Side-chain edits in a minibinder against a GreA/GreB domain protein

The target was the transcription elongation factor GreA/GreB C-terminal domain-containing protein from the Parcubacteria group.

Target sequence: MSDSLYFTRSGLTKIREDIEKLEKRLQDLQSQTAIVAEVGGDQWHDNSAYESLVIDIRGVDRRLAELHRILNAAKLVEPPTNVDKVTIGTKVKIICDGEVAMWEIVGFGESEPDLNFIAYNTPLAAIIMGRCKGEIVKGKIAGCPVTIEVLEIARAFS

Starting sequence of the 65-residue minibinder: SKLLKILLAIAKRIEKYAIAFNPYLGINGDDDDDEEKERARTAMAEIYRIARALKKELKKELKKQ

Modelled complex:
């Protein structure tokens, strides 16, 4: 959609690892298909085994193409030196509808709720991106009106 | 009560996961599966609304104590 997808260094490492794993899986599936085709399908496996391999290969191919498209659009974002605004690489304390929450703003696809990581382009993060300490912003999450106050912004060194 | 506090914590965690959901289509989605991605987005939006409503009701019950 946009021209660029913003990643942290950790996020880029993860996507490269995912590509590597999928490439290995594709090679494994292709070797299995060669074996089935060589024996004519009837000796080794029936036609449904071959069809399952073809389906799996198509799925892996589609995922690899998507990951490569993402990587081609990816831009590395370094942690900010200035924490005046909510941006990737900041920890933010907010009040959302009267409830205190802590979030670290992370790159594309890097959300991890158990670690309080939320990607910059998710609905919640998008409402507060670029906002300063003390700002009160109104927005919607899943059609639900929310009011968010940015209480604190700090560097995300953890 | 202890049970109400446990349920509230569960509701908060469900809400947290729904908030963090981004249809991060590039890693988990296919190009020709935009309809499936939209269904997932819609489902997570409904899960968020349910968890938020449950959280509000549990907070109200806890305040009655």
């Amino acid at each position: 959609m946009s021209d660029s997808l913003y990643f942290t260094r950790s996020g880029l490492t993860k996507i490269r690892e995912d590509i590597e794993k999928l490439e290995k899986r594709l090679q494994d599936l292709q070797s299995q298909t060669a074996i089935v085709a060589e024996v004519g399908g009837d000796q080794w496996h029936d036609n449904s085994a071959y069809e399952s391999l073809v389906i799996d290969i198509r799925g892996v191919d589609r995922r690899l193409a998507e990951l490569h498209r993402i990587l081609n659009a990816a831009k590395l974002v370094e942690p900010p030196t200035n924490v005046d605004k909510v941006t990737i690489g900041t920890k933010v304390k907010i009040i959302c509808d009267g409830e205190v929450a802590m979030w670290e703003i992370v790159g594309f696809g890097e959300s991890e709720p158990d670690l309080n990581f939320i990607a910059y382009n998710t609905p919640l993060a998008a409402i507060i991106m670029g906002r300063c300490k003390g700002e009160i912003v109104k927005g919607k999450i899943a059609g639900c009106p929310v009011t968010i106050e940015v209480l604190e912004i700090a560097r995300a060194f953890s | 009560s202890k049970l109400l506090k446990i349920l509230l914590a569960i509701a908060k965690r469900i809400e947290k996961y729904a908030i963090a959901f981004n249809p991060y289509l590039g890693i988990n989605g296919d190009d020709d599966d935009d309809e499936e991605k939209e269904r997932a987005r819609t489902a997570m939006a409904e899960i968020y609304r349910i968890a938020r409503a449950l959280k509000k009701e549990l907070k109200k019950e806890l305040k009655k104590q």

All structures and binding changes described here came from computational prediction, and none was measured.

The first candidate changed two binder loop residues, Tyr24 to His and Asp30 to Trp. Tyr24 had rested against target Phe108, while Asp30 had only grazed the target. The prediction was that these edits left binding unchanged. Histidine kept the Phe108 contact, presumably because one flat ring could replace another, and the tryptophan found no stable partner.

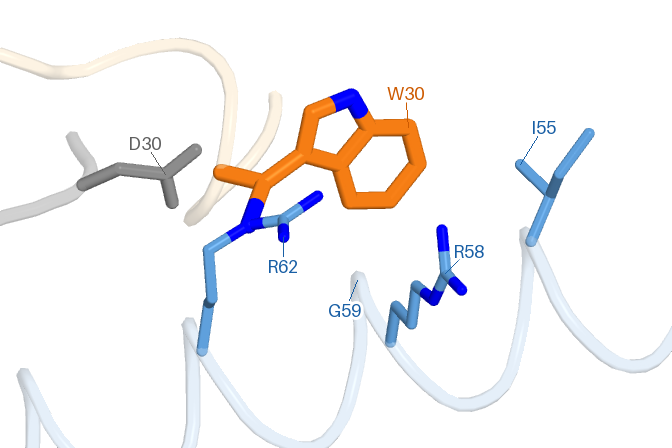
Asp30 to Trp near target Arg58 and Arg62, with the old binder overlaid on the new pose, the old side chain gray, the new one orange and target residues blue. In every panel, a dashed line is a polar contact in that particular model; the text counts only contacts that most of the models share.

The next edits were Gly26 to Pro and Asp31 to Glu, in the same loop. Only the glycine had reached the target, brushing Ile70. With both installed, the design was modelled as an equivalent binder. Neither new residue held a contact, suggesting that little depended on either.

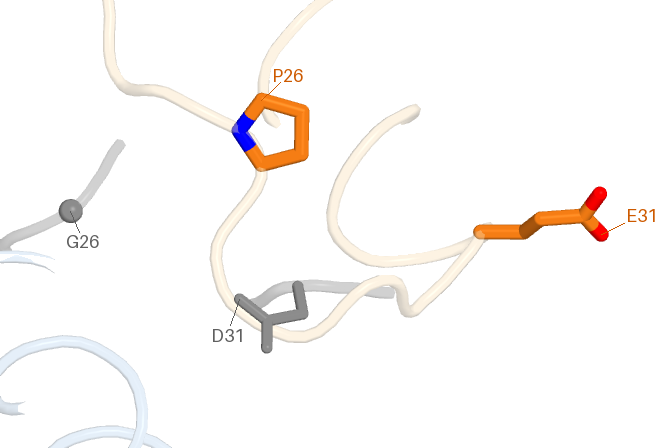
Gly26 to Pro and Asp31 to Glu, overlaid on the new pose, with no target residue close enough to draw.

Tyr24 to Ser and Gly26 to His replaced the residues that had met target Phe108 and Ile70. This variant kept its predicted affinity. Both new side chains made only glancing contacts, so the tyrosine ring appeared dispensable.

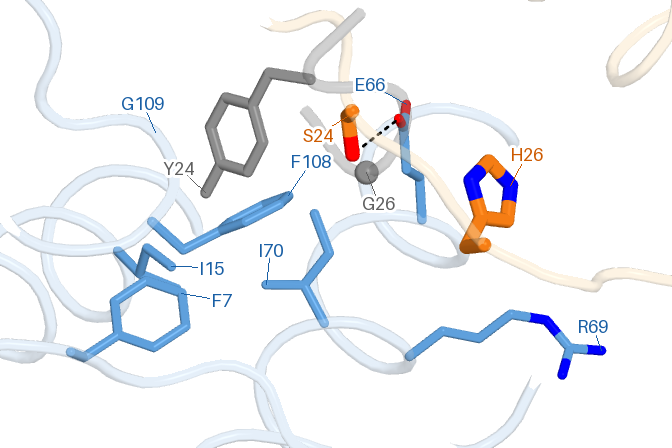
Tyr24 to Ser and Gly26 to His beside target Glu66, Ile70 and Phe108.

Ala20 to His, in the binder's first helix, was paired with Arg52 to Ser in its second. Ala20 had touched target Pro113 and hydrogen-bonded through its backbone to Ser111. Arg52 had formed a salt bridge with target Asp97, lain against Cys144 and bonded to the Pro145 backbone. The edits were predicted to weaken binding greatly. His20 touched target Pro113 and Ile118 but lost the Ser111 bond, and Ser52 held nothing. Crowding at position 20, lost reach at 52, or both could have been responsible.

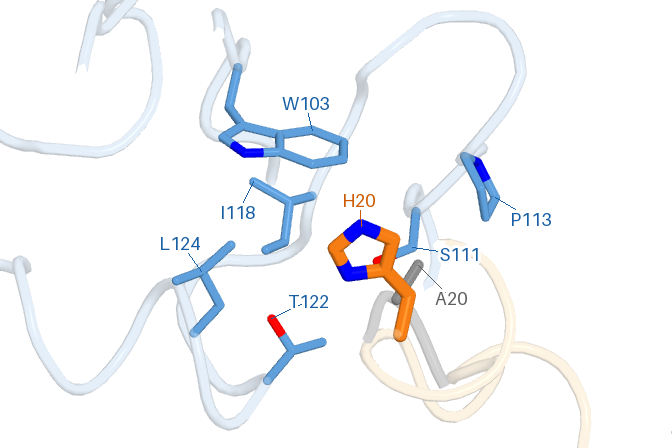
Ala20 to His among target Ser111, Pro113 and Ile118.

Another candidate combined Lys16 to Arg in the first helix with Asp31 to Thr at a free loop position. Lys16 had leaned on target Trp103 and Pro113, bonding to Asn116 and the Pro113 backbone. The result was a computed equal of the current lead. Arg16 retained both hydrogen bonds and the Trp103 contact, as might be expected of another long, positive side chain.

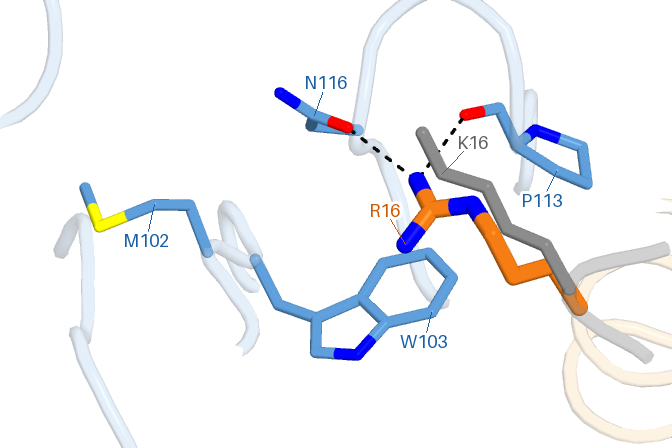
Lys16 to Arg beside target Trp103, Pro113 and Asn116.

Tyr48 to Ile and Arg49 to Val altered the second helix. Tyr48 had covered target Ile141, Ala142 and Cys144, while Arg49 had touched Cys144 and bonded to the Ala142 backbone. The variant lost predicted affinity. Ile48 reached only Ile141, Val49 only Cys144, and the binder shifted, losing the salt bridge from its Lys12 to target Glu99. The shorter, branched side chains probably could not span this patch.

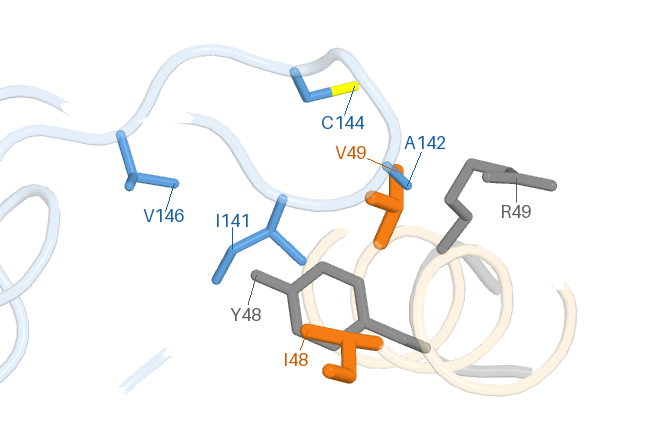
Tyr48 to Ile and Arg49 to Val against target Ile141, Ala142 and Cys144.

Tyr48 to Val removed the same ring from that patch, alongside Leu25 to Asn at a loop position without a stable contact. The expected effect was a large weakening of binding. The binder could not be placed reliably, so no new contacts could be read. Taken with the preceding candidate, this suggested a need for a large side chain at position 48, although neither isolated it.

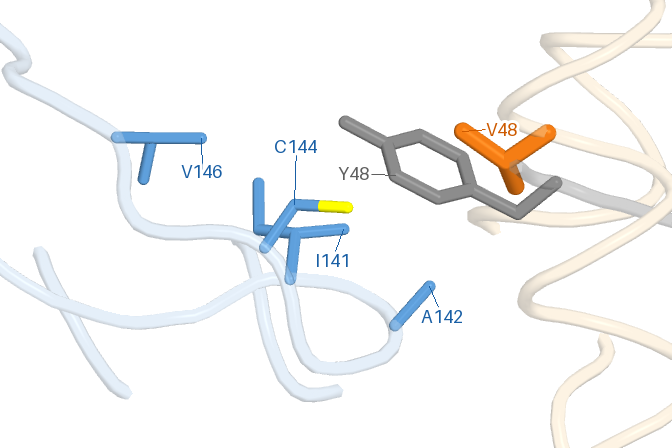
Tyr48 to Val with target Ile141, Ala142 and Cys144.

Lys12 to Arg and Ile14 to Ala both lay in the first helix, where Lys12 had paired with target Glu99 and Ile14 had no steady partner. With these installed, the design was predicted to be a superior binder and became the current lead. Arg12 kept the salt bridge, and Ala14 remained free. Elsewhere, binder Ile19 met target Trp103 and binder Lys56 paired with target Asp97, although binder Arg52 left target Cys144. A subtle resettling of the helices may explain the gain, which could not be assigned to either edit.

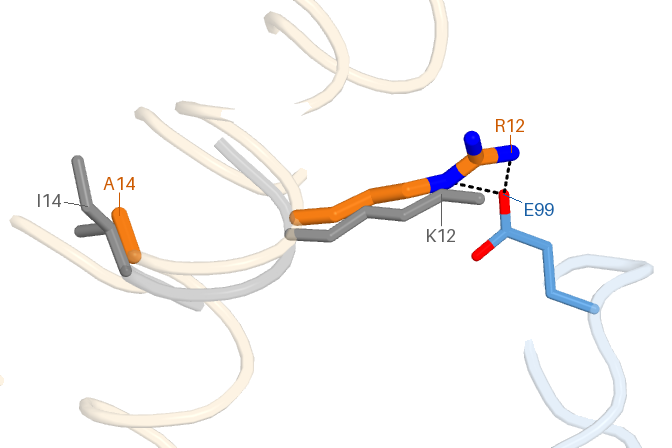
Lys12 to Arg and Ile14 to Ala, with target Glu99.

On this background came Arg13 to Lys and Ile27 to Pro. Arg13, in the first helix, had paired with target Asp114, and the loop's Ile27 had rested on target Leu5. The variant retained its modelled affinity. Lys13 preserved the salt bridge, suggesting that positive charge sufficed. Pro27 only brushed target Asp3, but binder Tyr24 picked up target Leu5 and Ile70, perhaps compensating.

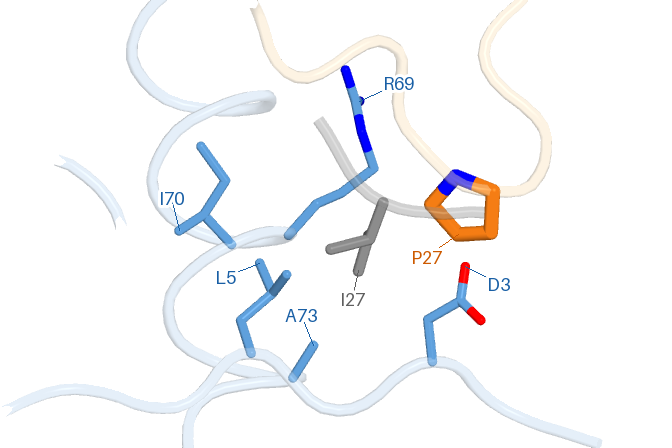
Ile27 to Pro near target Asp3, Leu5 and Ile70.

Asn22 to Trp and Tyr24 to Thr changed the start of the loop. In the current lead, Asn22 had hydrogen-bonded to target Asn121, and Tyr24 had scarcely reached Phe108. The prediction was that the pair strengthened binding, and both were carried forward. Trp22 lay against target Pro123 and Ala142, Thr24 met Asn121 and Thr122, and binder Phe21 gained target Pro113. The broad indole plausibly buried nonpolar surface between two target loops, with the smaller threonine fitting alongside.

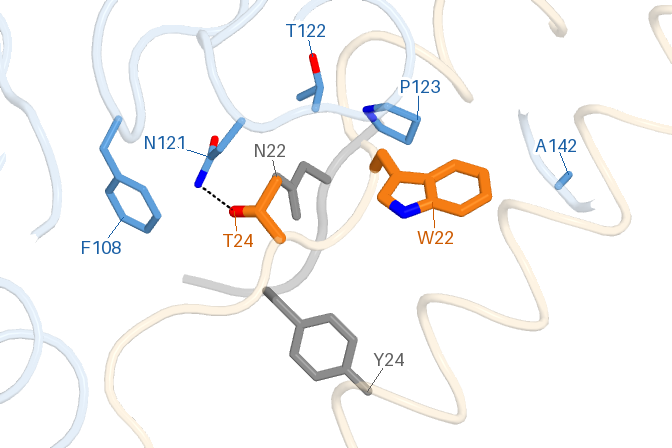
Asn22 to Trp and Tyr24 to Thr against target Asn121, Thr122, Pro123 and Ala142.

Ile27 to Pro returned with Lys55 to Arg in the second helix. Ile27 had by now settled on target Arg69, and Lys55 had bridged target Asp97 and Glu99. The edited design was computed to bind about as well as the current lead. Pro27 touched target Leu5, Arg69 and Ile70, whereas Arg55 paired only with Glu99, so added packing may have offset a lost salt bridge.

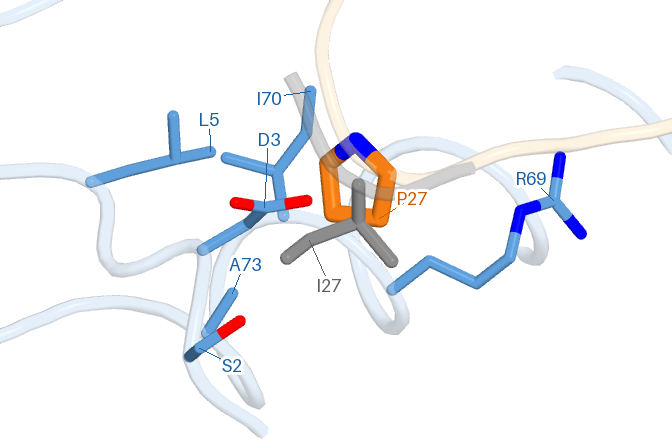
Ile27 to Pro beside target Leu5, Arg69 and Ile70.

The following candidate combined Leu25 to Tyr, Ile27 to Pro and Asn28 to Gln in the loop. Ile27 had rested on target Arg69, while Leu25 and Asn28 had grazed target Leu5 and Arg69, respectively. This variant gained predicted affinity and became the current lead. Pro27 sat against target Arg69 and Ile70, its backbone accepting a hydrogen bond from Arg69, which also paired with binder Asp32. Tyr25 and Gln28 made only faint contacts. Because proline had brought no gain in two earlier combinations, the benefit probably depended on the loop's overall shape.

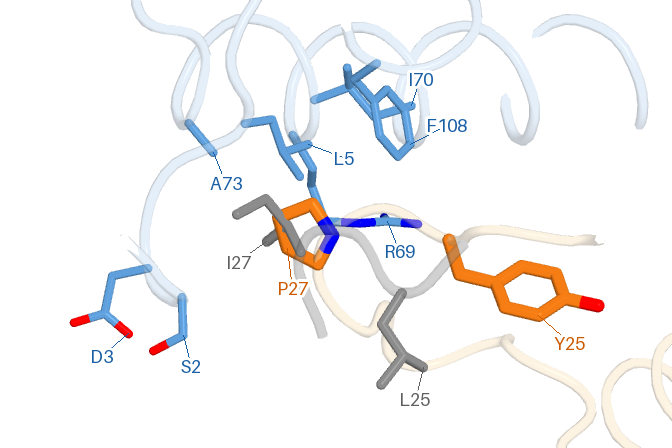
Ile27 to Pro and Leu25 to Tyr near target Arg69, Ile70 and Phe108.

Ala20 to Trp, Pro27 to Tyr and Lys55 to His were then made together. On the target, the alanine had contacted Trp103, Ser111 and Pro113, the proline Arg69 and Ile70, and the lysine Asp97 and Glu99. Binding was predicted to be far weaker. In a shifted pose, Trp20 kept only Pro113, Tyr27 merely brushed target Arg63, and His55 hydrogen-bonded to Glu99 without either salt bridge. Bulk at position 20 was again a plausible cause, though the other losses could have contributed.

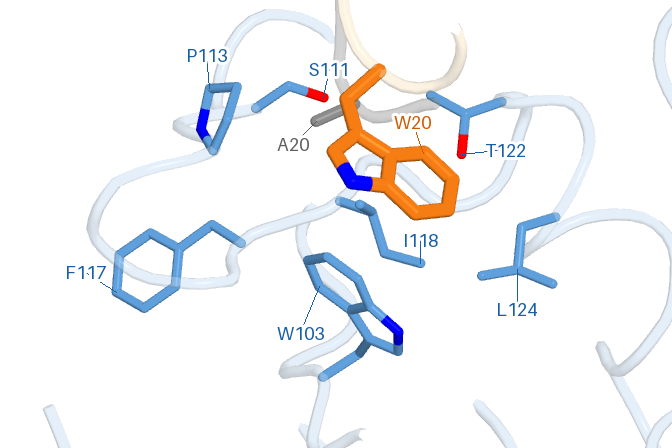
Ala20 to Trp among target Trp103, Ser111 and Pro113.

Thr24 to Tyr was coupled with Lys56 to Glu in the second helix. Thr24 had touched target Asn121, and Lys56 had paired with target Asp97. With these edits, the design was modelled as an inferior binder. Tyr24 lay on target Leu5 and Phe108, Glu56 sat near target Glu99, and binder Lys55 also lost its bridge to Asp97. Repulsion from this acidic patch was a likely contributor.

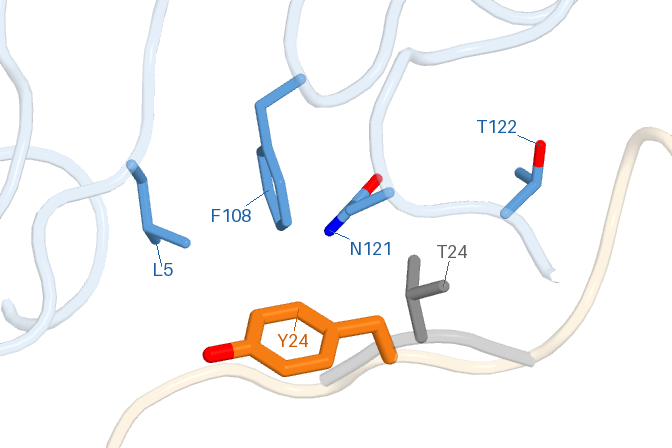
Thr24 to Tyr near target Leu5, Phe108 and Asn121.

Ala45 to Val and Arg49 to Asp lay a turn apart in the second helix. Both old residues had contacted target Ala142, the arginine bonding to its backbone and also touching Cys144. The variant's computed affinity fell. Val45 kept its contact, but Asp49 hardly reached either target residue, probably because aspartate is short and cannot donate that hydrogen bond.

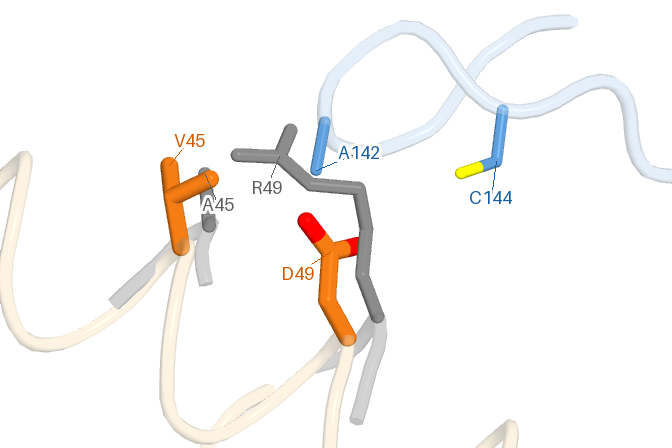
Arg49 to Asp and Ala45 to Val beside target Ala142 and Cys144.

Arg12 to Lys and Thr24 to Tyr restored two starting residues and were joined by Arg52 to Tyr. The outgoing side chains had engaged target Glu99, Asn121, and Asp97 with Pro145, respectively. The combination was expected to weaken binding. Lys12 kept its salt bridge, and Tyr24 touched target Leu5, Phe108 and Asn121. Tyr52 retained the Pro145 hydrogen bond and added packing but could not form a salt bridge with Asp97, a loss shared with the earlier serine and possibly the cause.

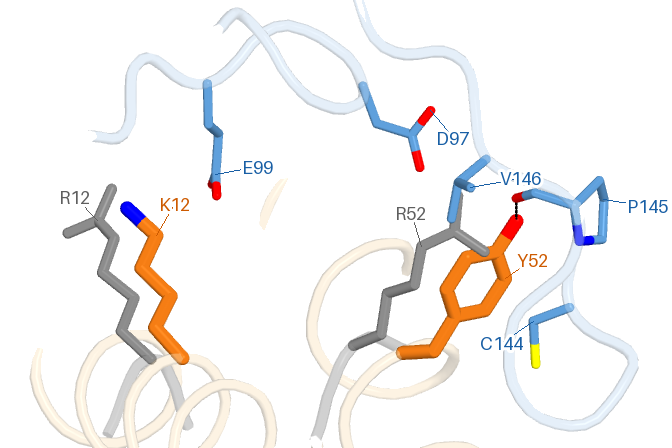
Arg52 to Tyr and Arg12 to Lys near target Asp97, Glu99, Cys144 and Pro145.

Tyr25 to Val, Gln28 to Glu and Gly29 to Trp replaced loop residues that had only skimmed target Phe108 or Arg69. So edited, the design was a poorer predicted binder than the current lead. Val25 and Glu28 remained peripheral, while Trp29 settled on target Glu66 and Ile70. Binder Pro27 exchanged target Arg69 and Ile70 for Leu5 and Ala73, suggesting that the new packing displaced a more useful arrangement.

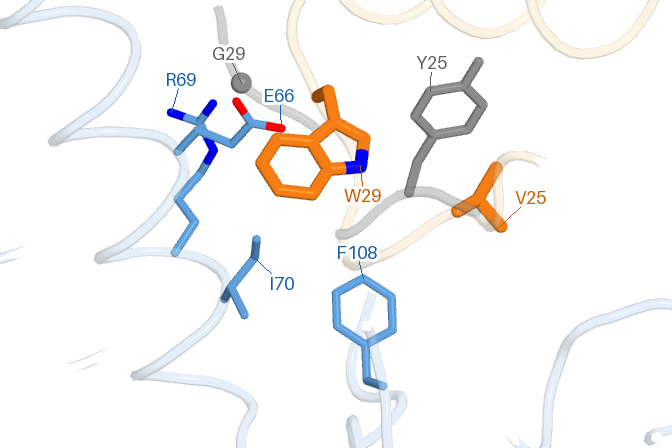
Gly29 to Trp and Tyr25 to Val near target Glu66, Arg69, Ile70 and Phe108.

The best design overall was the twelfth candidate, predicted to bind far better than the start and with a confidently modelled interface. It carried Lys12 to Arg, Ile14 to Ala, Asn22 to Trp, Tyr24 to Thr, Leu25 to Tyr, Ile27 to Pro and Asn28 to Gln.

Final sequence: SKLLKILLAIARRAEKYAIAFWPTYGPQGDDDDDEEKERARTAMAEIYRIARALKKELKKELKKQ

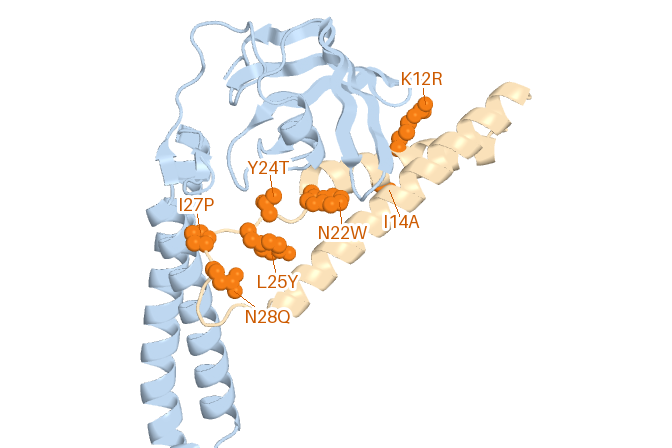
The final complex, with the target pale blue, the binder pale orange and side chains differing from the start as orange spheres.

The predictions favored positive side chains facing the target's acidic residues: binder positions 12, 52, 55, 56 and 59 toward Asp97 and Glu99, and position 13 toward Asp114. In the first helix they favored lysine or arginine at 16 and a small residue at 20, both against target Trp103 and Pro113. In the second, a large aromatic at 48 and a long hydrogen-bond donor at 49 suited target Ile141, Ala142 and Cys144. The preferred loop placed Trp22 and Thr24 along target Asn121 to Pro123, with Pro27 against target Arg69 and Ile70, while positions 26, 30 and 31 tolerated change in the starting design. Since edits always came in groups, each preference remained an inference. On that basis, the changes to avoid were bulk at 20 or 29, shorter side chains at 48 and 49, and loss of positive charge opposite target Asp97 and Glu99.